The starting design is a 68-residue helical minibinder that finds no reliable way to sit on its target, a bacterial DUF6036 domain-containing protein. All structures here are computed, and every effect on binding comes from how a prediction model scores the interface, not from measurement.

Target sequence: MKAVSKQTVFEFLERLGSRYPRSETLSLLGGSAMLLLGSLRETMDIDYVGDDIHKNEFQILIEEIANELGLDTEAVPIDRFIPLPEGNEQRKIQIGQFGKVTVYVIDPYSIALSKLDRGSDRDLEDIIFLIQRDQIAAEELERITKDSLSHAGKFDFHPEILDHLRLLKARMK

Starting design: MLESILERLREAFIDGDEEYIDILLLFLKFKGFSKEYVKKVKRAAKERDKKEFERALELIREEFRRRQ

A model of the two together, with the target as the first chain:
């Protein structure tokens, strides 16, 4: 399978929940998160919050199931790459309970901030999707982006992230 | 910012620090750089091939210039 569909993501989650015997959380980001929020854009991977260096028992099972389904996965230590906005834990979106595994999409403002940092046409389209689905508000994203600039040197934000914000606003008119 | 990351990659390559290389490469993927070029860097590092390592870093630098 060249691309990951929403159905494939749910099959992955169902296998994970049926096999993992302990309570755990899984927080998704990237294209699979966008699929679960209703995007039609197919993706090639399942990206999740986690340590990519020292993998635990849960992450090993994730890799086993992904391998069965022909998927790639990526553990992303996202708090090392962007300054997570205040309130991000309260804004994560529960997708469902799969056995003892509770599955979330991370804070949509954190997703939007990472996409705004990159600033490609596709990234800006994804942010607009989130705004149109009322997952984020453009005014609040602007506030969060500007607040995050006080941490820019620590996280190597794109030097023209405010220009990306202007391009986003232009697309919304 | 890219030049700083590339210099850290070079230092990690000299030190043989594959774990640090993996973190830096994951950061580049997170910033939207090509998975293909990132894989080339990782392969060259694992094979201890300095020539291919530097060639792959140049591909990343060229991608950055195109994005500006």
């Amino acid at each position: 399978m060249k691309a990951v569909s929403k159905q494939t993501v749910f099959e992955f989650l169902e296998r994970l929940g049926s096999r993992y015997p302990r309570s755990e959380t899984l927080s998704l980001l990237g294209g699979s998160a966008m699929l679960l929020l209703g995007s039609l854009r197919e993706t090639m991977d399942i990206d999740y919050v986690g340590d990519d260096i020292h993998k635990n028992e849960f992450q090993i099972l994730i890799e086993e199931i992904a391998n069965e389904l022909g998927l790639d996965t990526e553990a992303v230590p996202i708090d090392r790459f962007i300054p997570l906005p205040e309130g991000n834990e309260q804004r994560k979106i529960q997708i469902g309970q799969f056995g003892k595994v509770t599955v979330y999409v991370i804070d949509p403002y954190s997703i939007a901030l990472s996409k705004l940092d990159r600033g490609s046409d596709r990234d800006l389209e994804d942010i607009i999707f989130l705004i149109q689905r009322d997952q984020i508000a453009a005014e609040e994203l602007e506030r969060i982006t500007k607040d995050s600039l006080s941490h820019a040197g620590k996280f190597d934000f794109h030097p023209e992230i405010l220009d990306h914000l202007r391009l986003l606003k232009a697309r919304m008119k | 910012m890219l030049e700083s990351i590339l210099e850290r990659l070079r230092e990690a390559f000299i030190d043989g620090d594959e774990e640090y290389i993996d973190i830096l490469l994951l950061f580049l993927k997170f910033k939207g750089f090509s998975k293909e070029y990132v894989k080339k860097v990782k392969r060259a590092a694992k094979e201890r091939d300095k020539k291919e390592f530097e060639r792959a870093l140049e591909l990343i630098r060229e991608e950055f210039r195109r994005r500006q």

## Variant 1: I23F

The mutation I23F puts an aromatic ring on the binder's second helix, where Ile23 has no contacts that can be assigned with confidence. The variant is superior by the score and becomes the working design. Phe23 rests against the target's Arg80 and Phe81, and the binder now has a defined placement. The ring probably offers these two side chains a broader packing surface than isoleucine can.

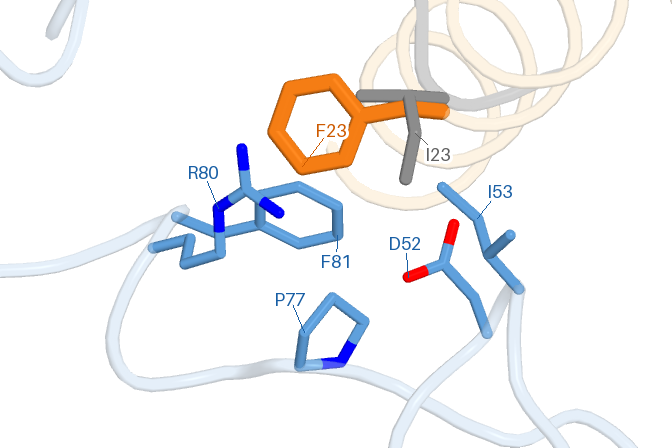
I23F, with the old side chain in gray, the new one in orange, and target residues Asp52, Ile53, Pro77, Arg80 and Phe81 in blue. In every panel, a dashed line is a polar contact in that particular model; some don't hold up in repeat predictions, and the text doesn't count them.

## Variant 2: F30R

Two turns along the same helix, binder Phe30 nestles among the target's Val76, Ile78, Phe81, Ile82 and Ser114. F30R is predicted to destabilize the complex greatly, so Phe30 stays. With arginine the binder has no dependable placement, probably because a charged group is costly to bury in this mostly nonpolar pocket.

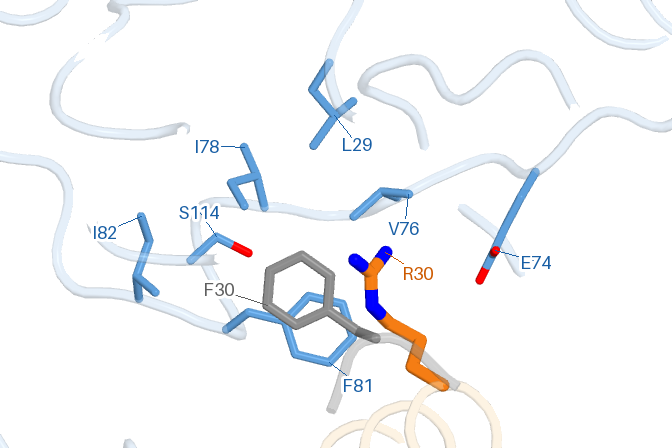
F30R among target residues including Val76, Ile78, Phe81, Ile82 and Ser114.

## Variant 3: K31T

K31T shortens binder Lys31, which lies against target Asp117, forms a salt bridge with it, and hydrogen-bonds to the backbone of target Asp156. By the score the result is far inferior, and the lysine is retained. The model can no longer position the binder reliably. Threonine presumably lacks both the charge and the reach that these partners call for.

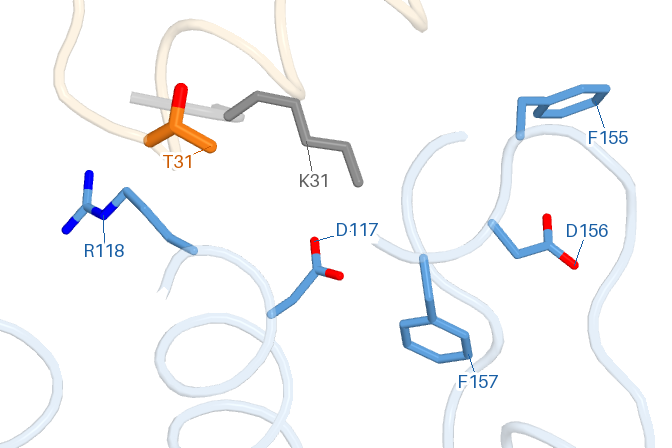
K31T with the target's Asp117, Arg118, Phe155, Asp156 and Phe157.

## Variant 4: F23V

F23V exchanges the binder ring that meets target Arg80 and Phe81 for a small, branched side chain. A large destabilization is predicted, and the working design keeps Phe23. The docking becomes uncertain, as it is with isoleucine, which suggests that hydrophobic character alone is not enough here.

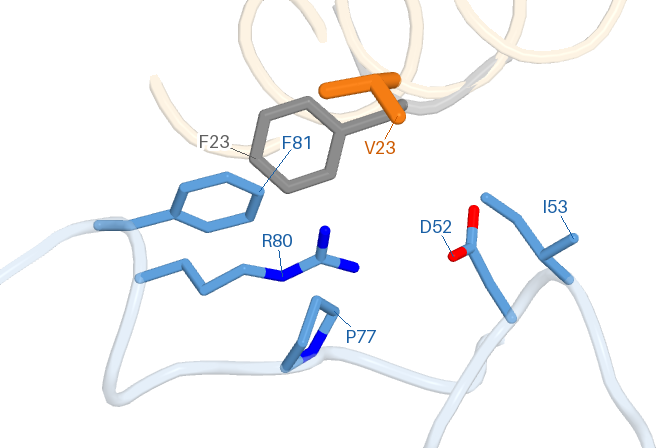
F23V near target residues including Pro77, Arg80 and Phe81.

## Variant 5: L26F

Binder Leu26 touches the target's Asp52, Glu74, Pro77 and Phe81, and L26F enlarges it to an aromatic ring. This variant is far inferior by the score and is set aside. No trustworthy arrangement of the two chains emerges. A rigid ring may crowd the site while offering little to its two acidic residues.

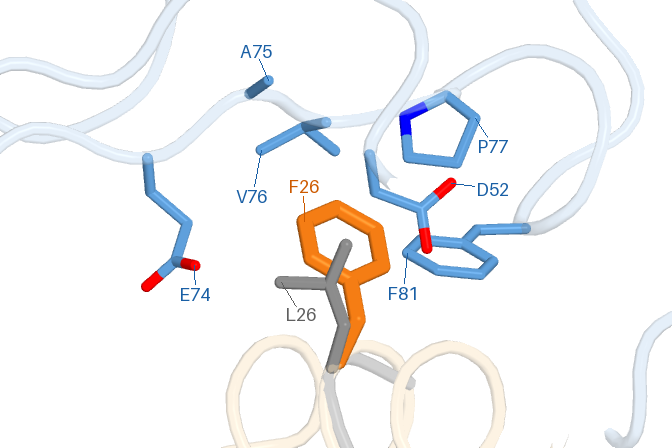
L26F laid onto the working design's pose, with target residues including Asp52, Glu74, Pro77 and Phe81.

## Variant 6: F30N

F30N places a small amide where binder Phe30 contacts target Val76, Ile78, Phe81, Ile82 and Ser114. The mutation is predicted to destabilize the complex severely and is dropped. The binder's position becomes unresolved, likely because asparagine is too small to fill the pocket and too polar for its lining.

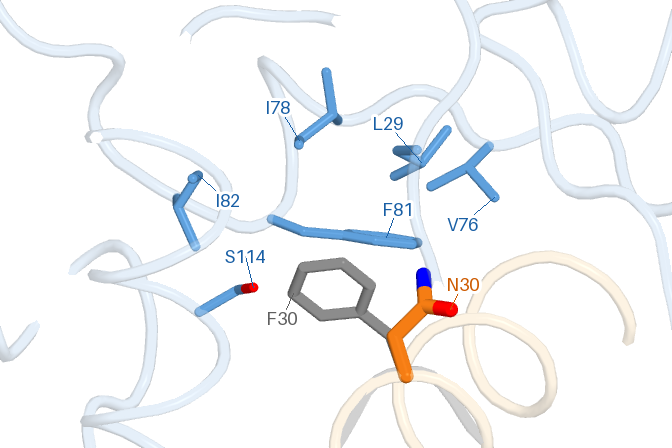
F30N laid onto the working design's pose, with target residues including Val76, Ile78, Phe81 and Ile82.

## Variant 7: L26K

L26K brings a positive charge to the spot where binder Leu26 meets target Asp52, Glu74, Pro77 and Phe81. It is predicted to stabilize the complex, and the working design becomes I23F+L26K.

Lys26 still lies against the target's Asp52 and Phe81, and it adds salt bridges to Asp52 and Glu74 and a hydrogen bond to the Ala75 backbone. Elsewhere, binder Met1 moves from target Asp156 to Phe155, and binder Glu19 leaves target Ile53. The gain probably arises because lysine's carbon chain preserves some of leucine's packing while its tip pairs with the nearby acids.

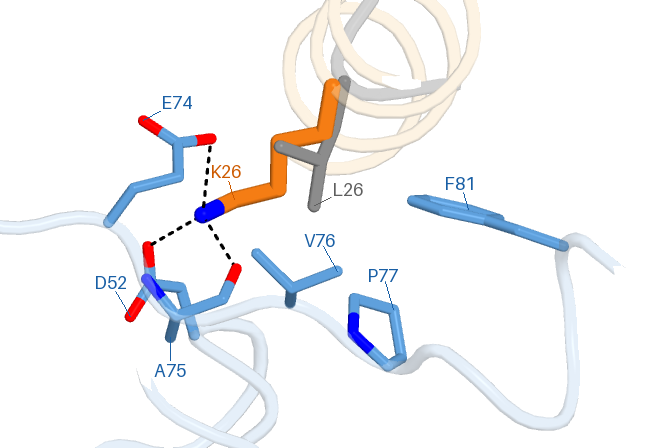
L26K with target residues including Asp52, Glu74, Ala75 and Phe81.

## Variant 8: K26Y

K26Y substitutes tyrosine for the binder lysine that engages target Asp52, Glu74, Ala75 and Phe81. The score rates it far inferior, so Lys26 remains. The binder loses its well-defined placement. Tyrosine cannot form the salt bridges, and the similar result with phenylalanine suggests that aromatic bulk also fits poorly here.

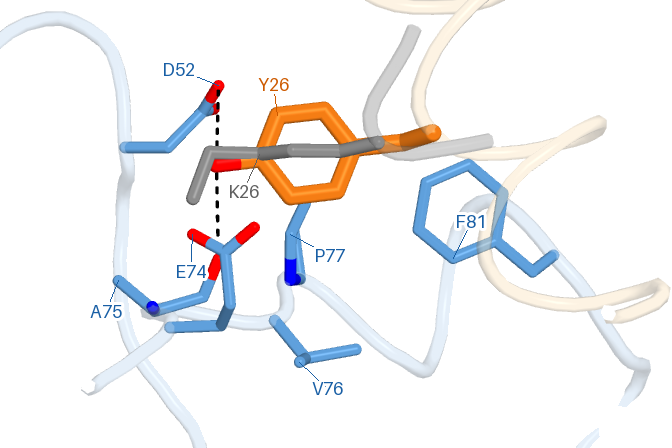
K26Y beside the target's Asp52, Glu74, Ala75, Val76, Pro77 and Phe81.

## Variant 9: F23A

Binder Phe23, resting on target Arg80 and Phe81, is cut back to a methyl side chain by F23A. The prediction is a much less stable complex, and the mutation is not kept. Ala23 makes no consistent contact with the target. Together with isoleucine and valine, this points to a need for a large, flat side chain.

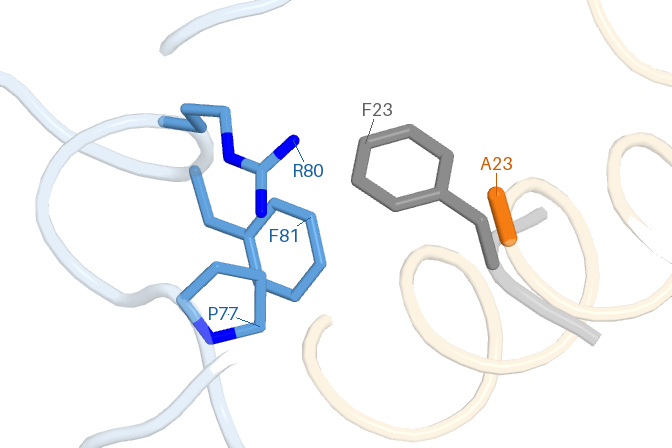
F23A with the target's Pro77, Arg80 and Phe81.

## Variant 10: F30Y

F30Y adds a hydroxyl to the binder ring held by target Val76, Ile78, Phe81, Ile82 and Ser114. The variant is inferior by the score, leaving Phe30 in place.

Tyr30 loses target Val76 but keeps the other pocket contacts. Binder Met1 shifts from target Phe155 to Asp156, which also gains a contact with binder Phe27 and a salt bridge with binder Arg8. The ring seems to preserve most of the fit, while the hydroxyl may stop it from seating fully.

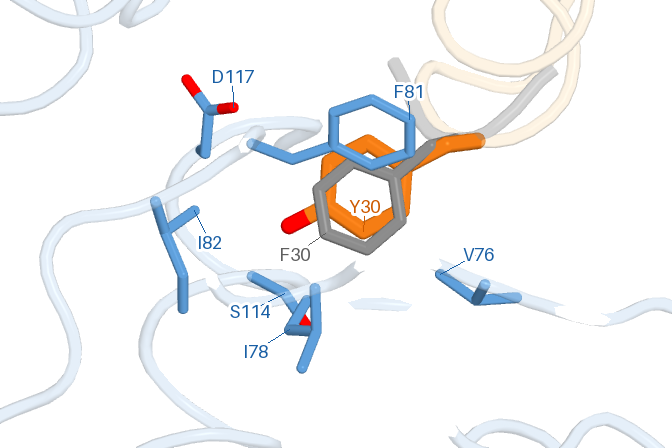
F30Y among target Val76, Ile78, Phe81, Ile82, Ser114 and Asp117.

## Variant 11: K39L

On the binder's third helix, Lys39 only grazes the target's Met1. K39L leaves the score essentially unchanged and is not adopted. Leu39 has no persistent partner on the target, so the position appears to lie outside the main interface.

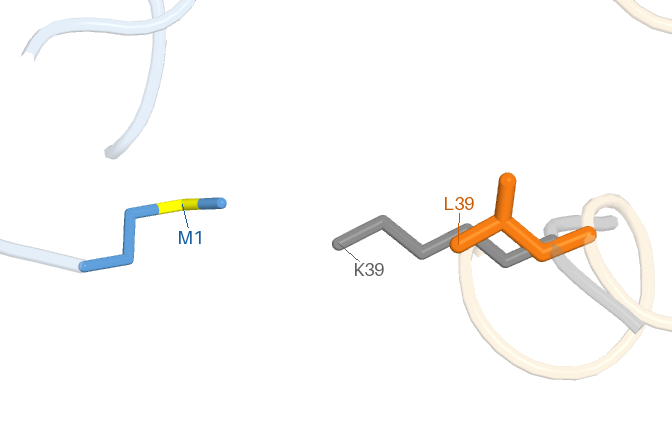
K39L with the target's Met1.

## Variant 12: K31L

K31L puts a nonpolar side chain in place of binder Lys31, which pairs with target Asp117 and hydrogen-bonds to the target's backbone at Asp156. It is predicted to destabilize the complex strongly, and Lys31 stays. The model settles on no reliable binding mode. Since leucine and threonine both fare badly, the charged amino group is probably what matters.

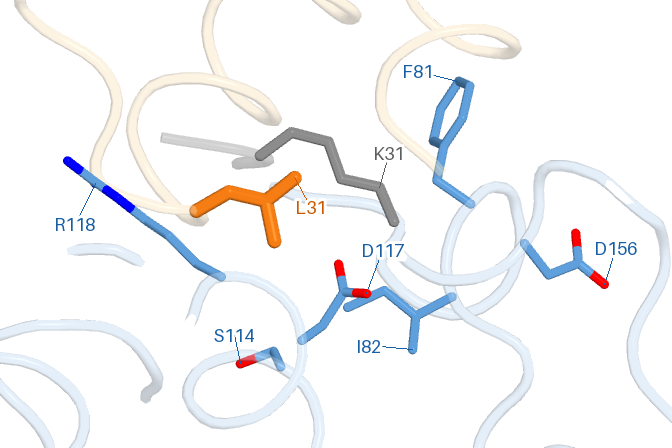
K31L with target residues including Ser114, Asp117, Arg118 and Asp156.

## Variant 13: F30H

With F30H, a smaller and more polar ring replaces binder Phe30 among target Val76, Ile78, Phe81, Ile82 and Ser114. The variant is far inferior by the score and is discarded. Of those target residues, His30 touches only Phe81. Binder Lys35 gains a salt bridge to target Asp72, while binder Met1 loses target Phe155. Aromatic character alone appears insufficient, and the pocket likely needs phenylalanine's size and nonpolar surface too.

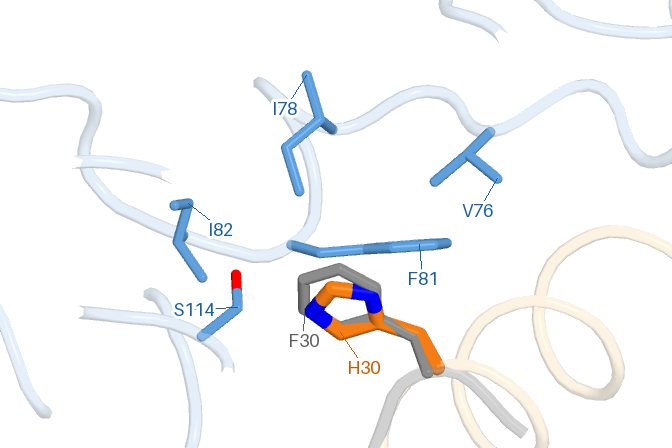
F30H with target Val76, Ile78, Phe81, Ile82 and Ser114.

## Variant 14: K29R

Lys29, on the binder's second helix, forms a salt bridge with target Glu74, and K29R keeps that charge on a longer side chain. Predicted stability is about the same, so the working design retains lysine. Arg29 pairs with target Asp45 instead, binder Lys35 gains a salt bridge to target Asp72, and binder Met1 leaves target Phe155. This acidic stretch may offer several roughly equivalent ways to pair charges.

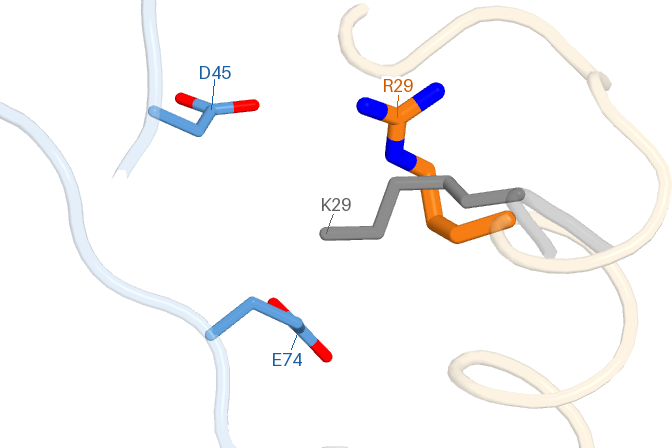
K29R with the target's Asp45 and Glu74.

## Variant 15: F27L

Phe27, also on the binder's second helix, leans on target Phe81, and F27L makes it smaller while keeping it nonpolar. The mutation is predicted to stabilize the complex greatly, and the working design becomes I23F+L26K+F27L.

Leu27 touches both Phe81 and Asp156 of the target. Binder Met1 gives up target Phe155 for Asp156, Phe157 and His158. Leucine may let the binder settle more closely against this target loop, though the contacts alone do not establish why the gain is so large.

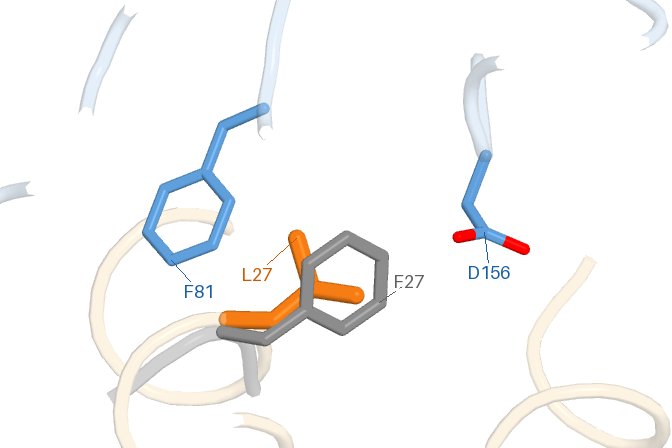
F27L with the target's Phe81 and Asp156.

## Variant 16: E11R

E11R reverses the charge of Glu11, which sits on the binder's first helix without any lasting target contact. The variant is neither clearly superior nor inferior by the score, and Glu11 is kept. Arg11 likewise finds no regular partner, presumably because it is too far from the target.

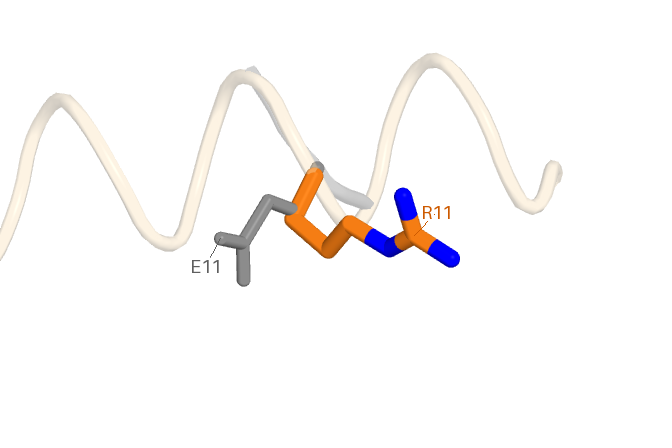
E11R, with no target residue close enough to be drawn.

## The resulting design

The best design overall is I23F+L26K+F27L. It is far superior to the starting design by the score, and its interface is predicted with confidence.

Final sequence: MLESILERLREAFIDGDEEYIDFLLKLLKFKGFSKEYVKKVKRAAKERDKKEFERALELIREEFRRRQ

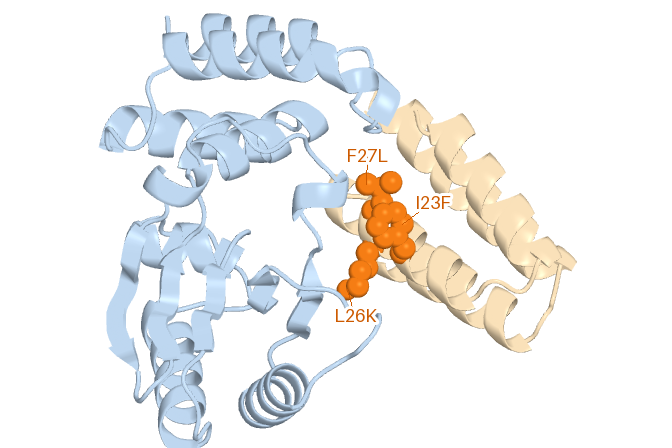
The whole final complex, with the target in pale blue, the binder in pale orange, and the side chains changed by I23F+L26K+F27L as orange spheres.

## What this target wants

The predictions favor a binder helix that surrounds target Phe81 with nonpolar side chains and reaches the neighboring acids with lysines. On the binder, that means phenylalanine at 23 against target Pro77, Arg80 and Phe81, leucine at 27 against target Phe81 and Asp156, and phenylalanine at 30 in the target pocket of Val76, Ile78, Phe81, Ile82 and Ser114. Lysine is favored at binder position 26, for target Asp52, Glu74 and the Ala75 backbone, and at 31, for target Asp117 and the Asp156 backbone.

Around this core, binder position 29 accepts lysine or arginine. Binder Lys35 pairs with target Asp45 and Asp72, and binder Met1, Ile5 and Arg8 gather at target Asp156, although no variant tests what these residues contribute. The mutations tried at binder positions 11 and 39 make little predicted difference.

The predictions argue against smaller aliphatic side chains at binder position 23, aromatic rings at 26, phenylalanine at 27 and uncharged replacements at 31. At 30 they disfavor every polar or charged side chain tried, with tyrosine the least damaging.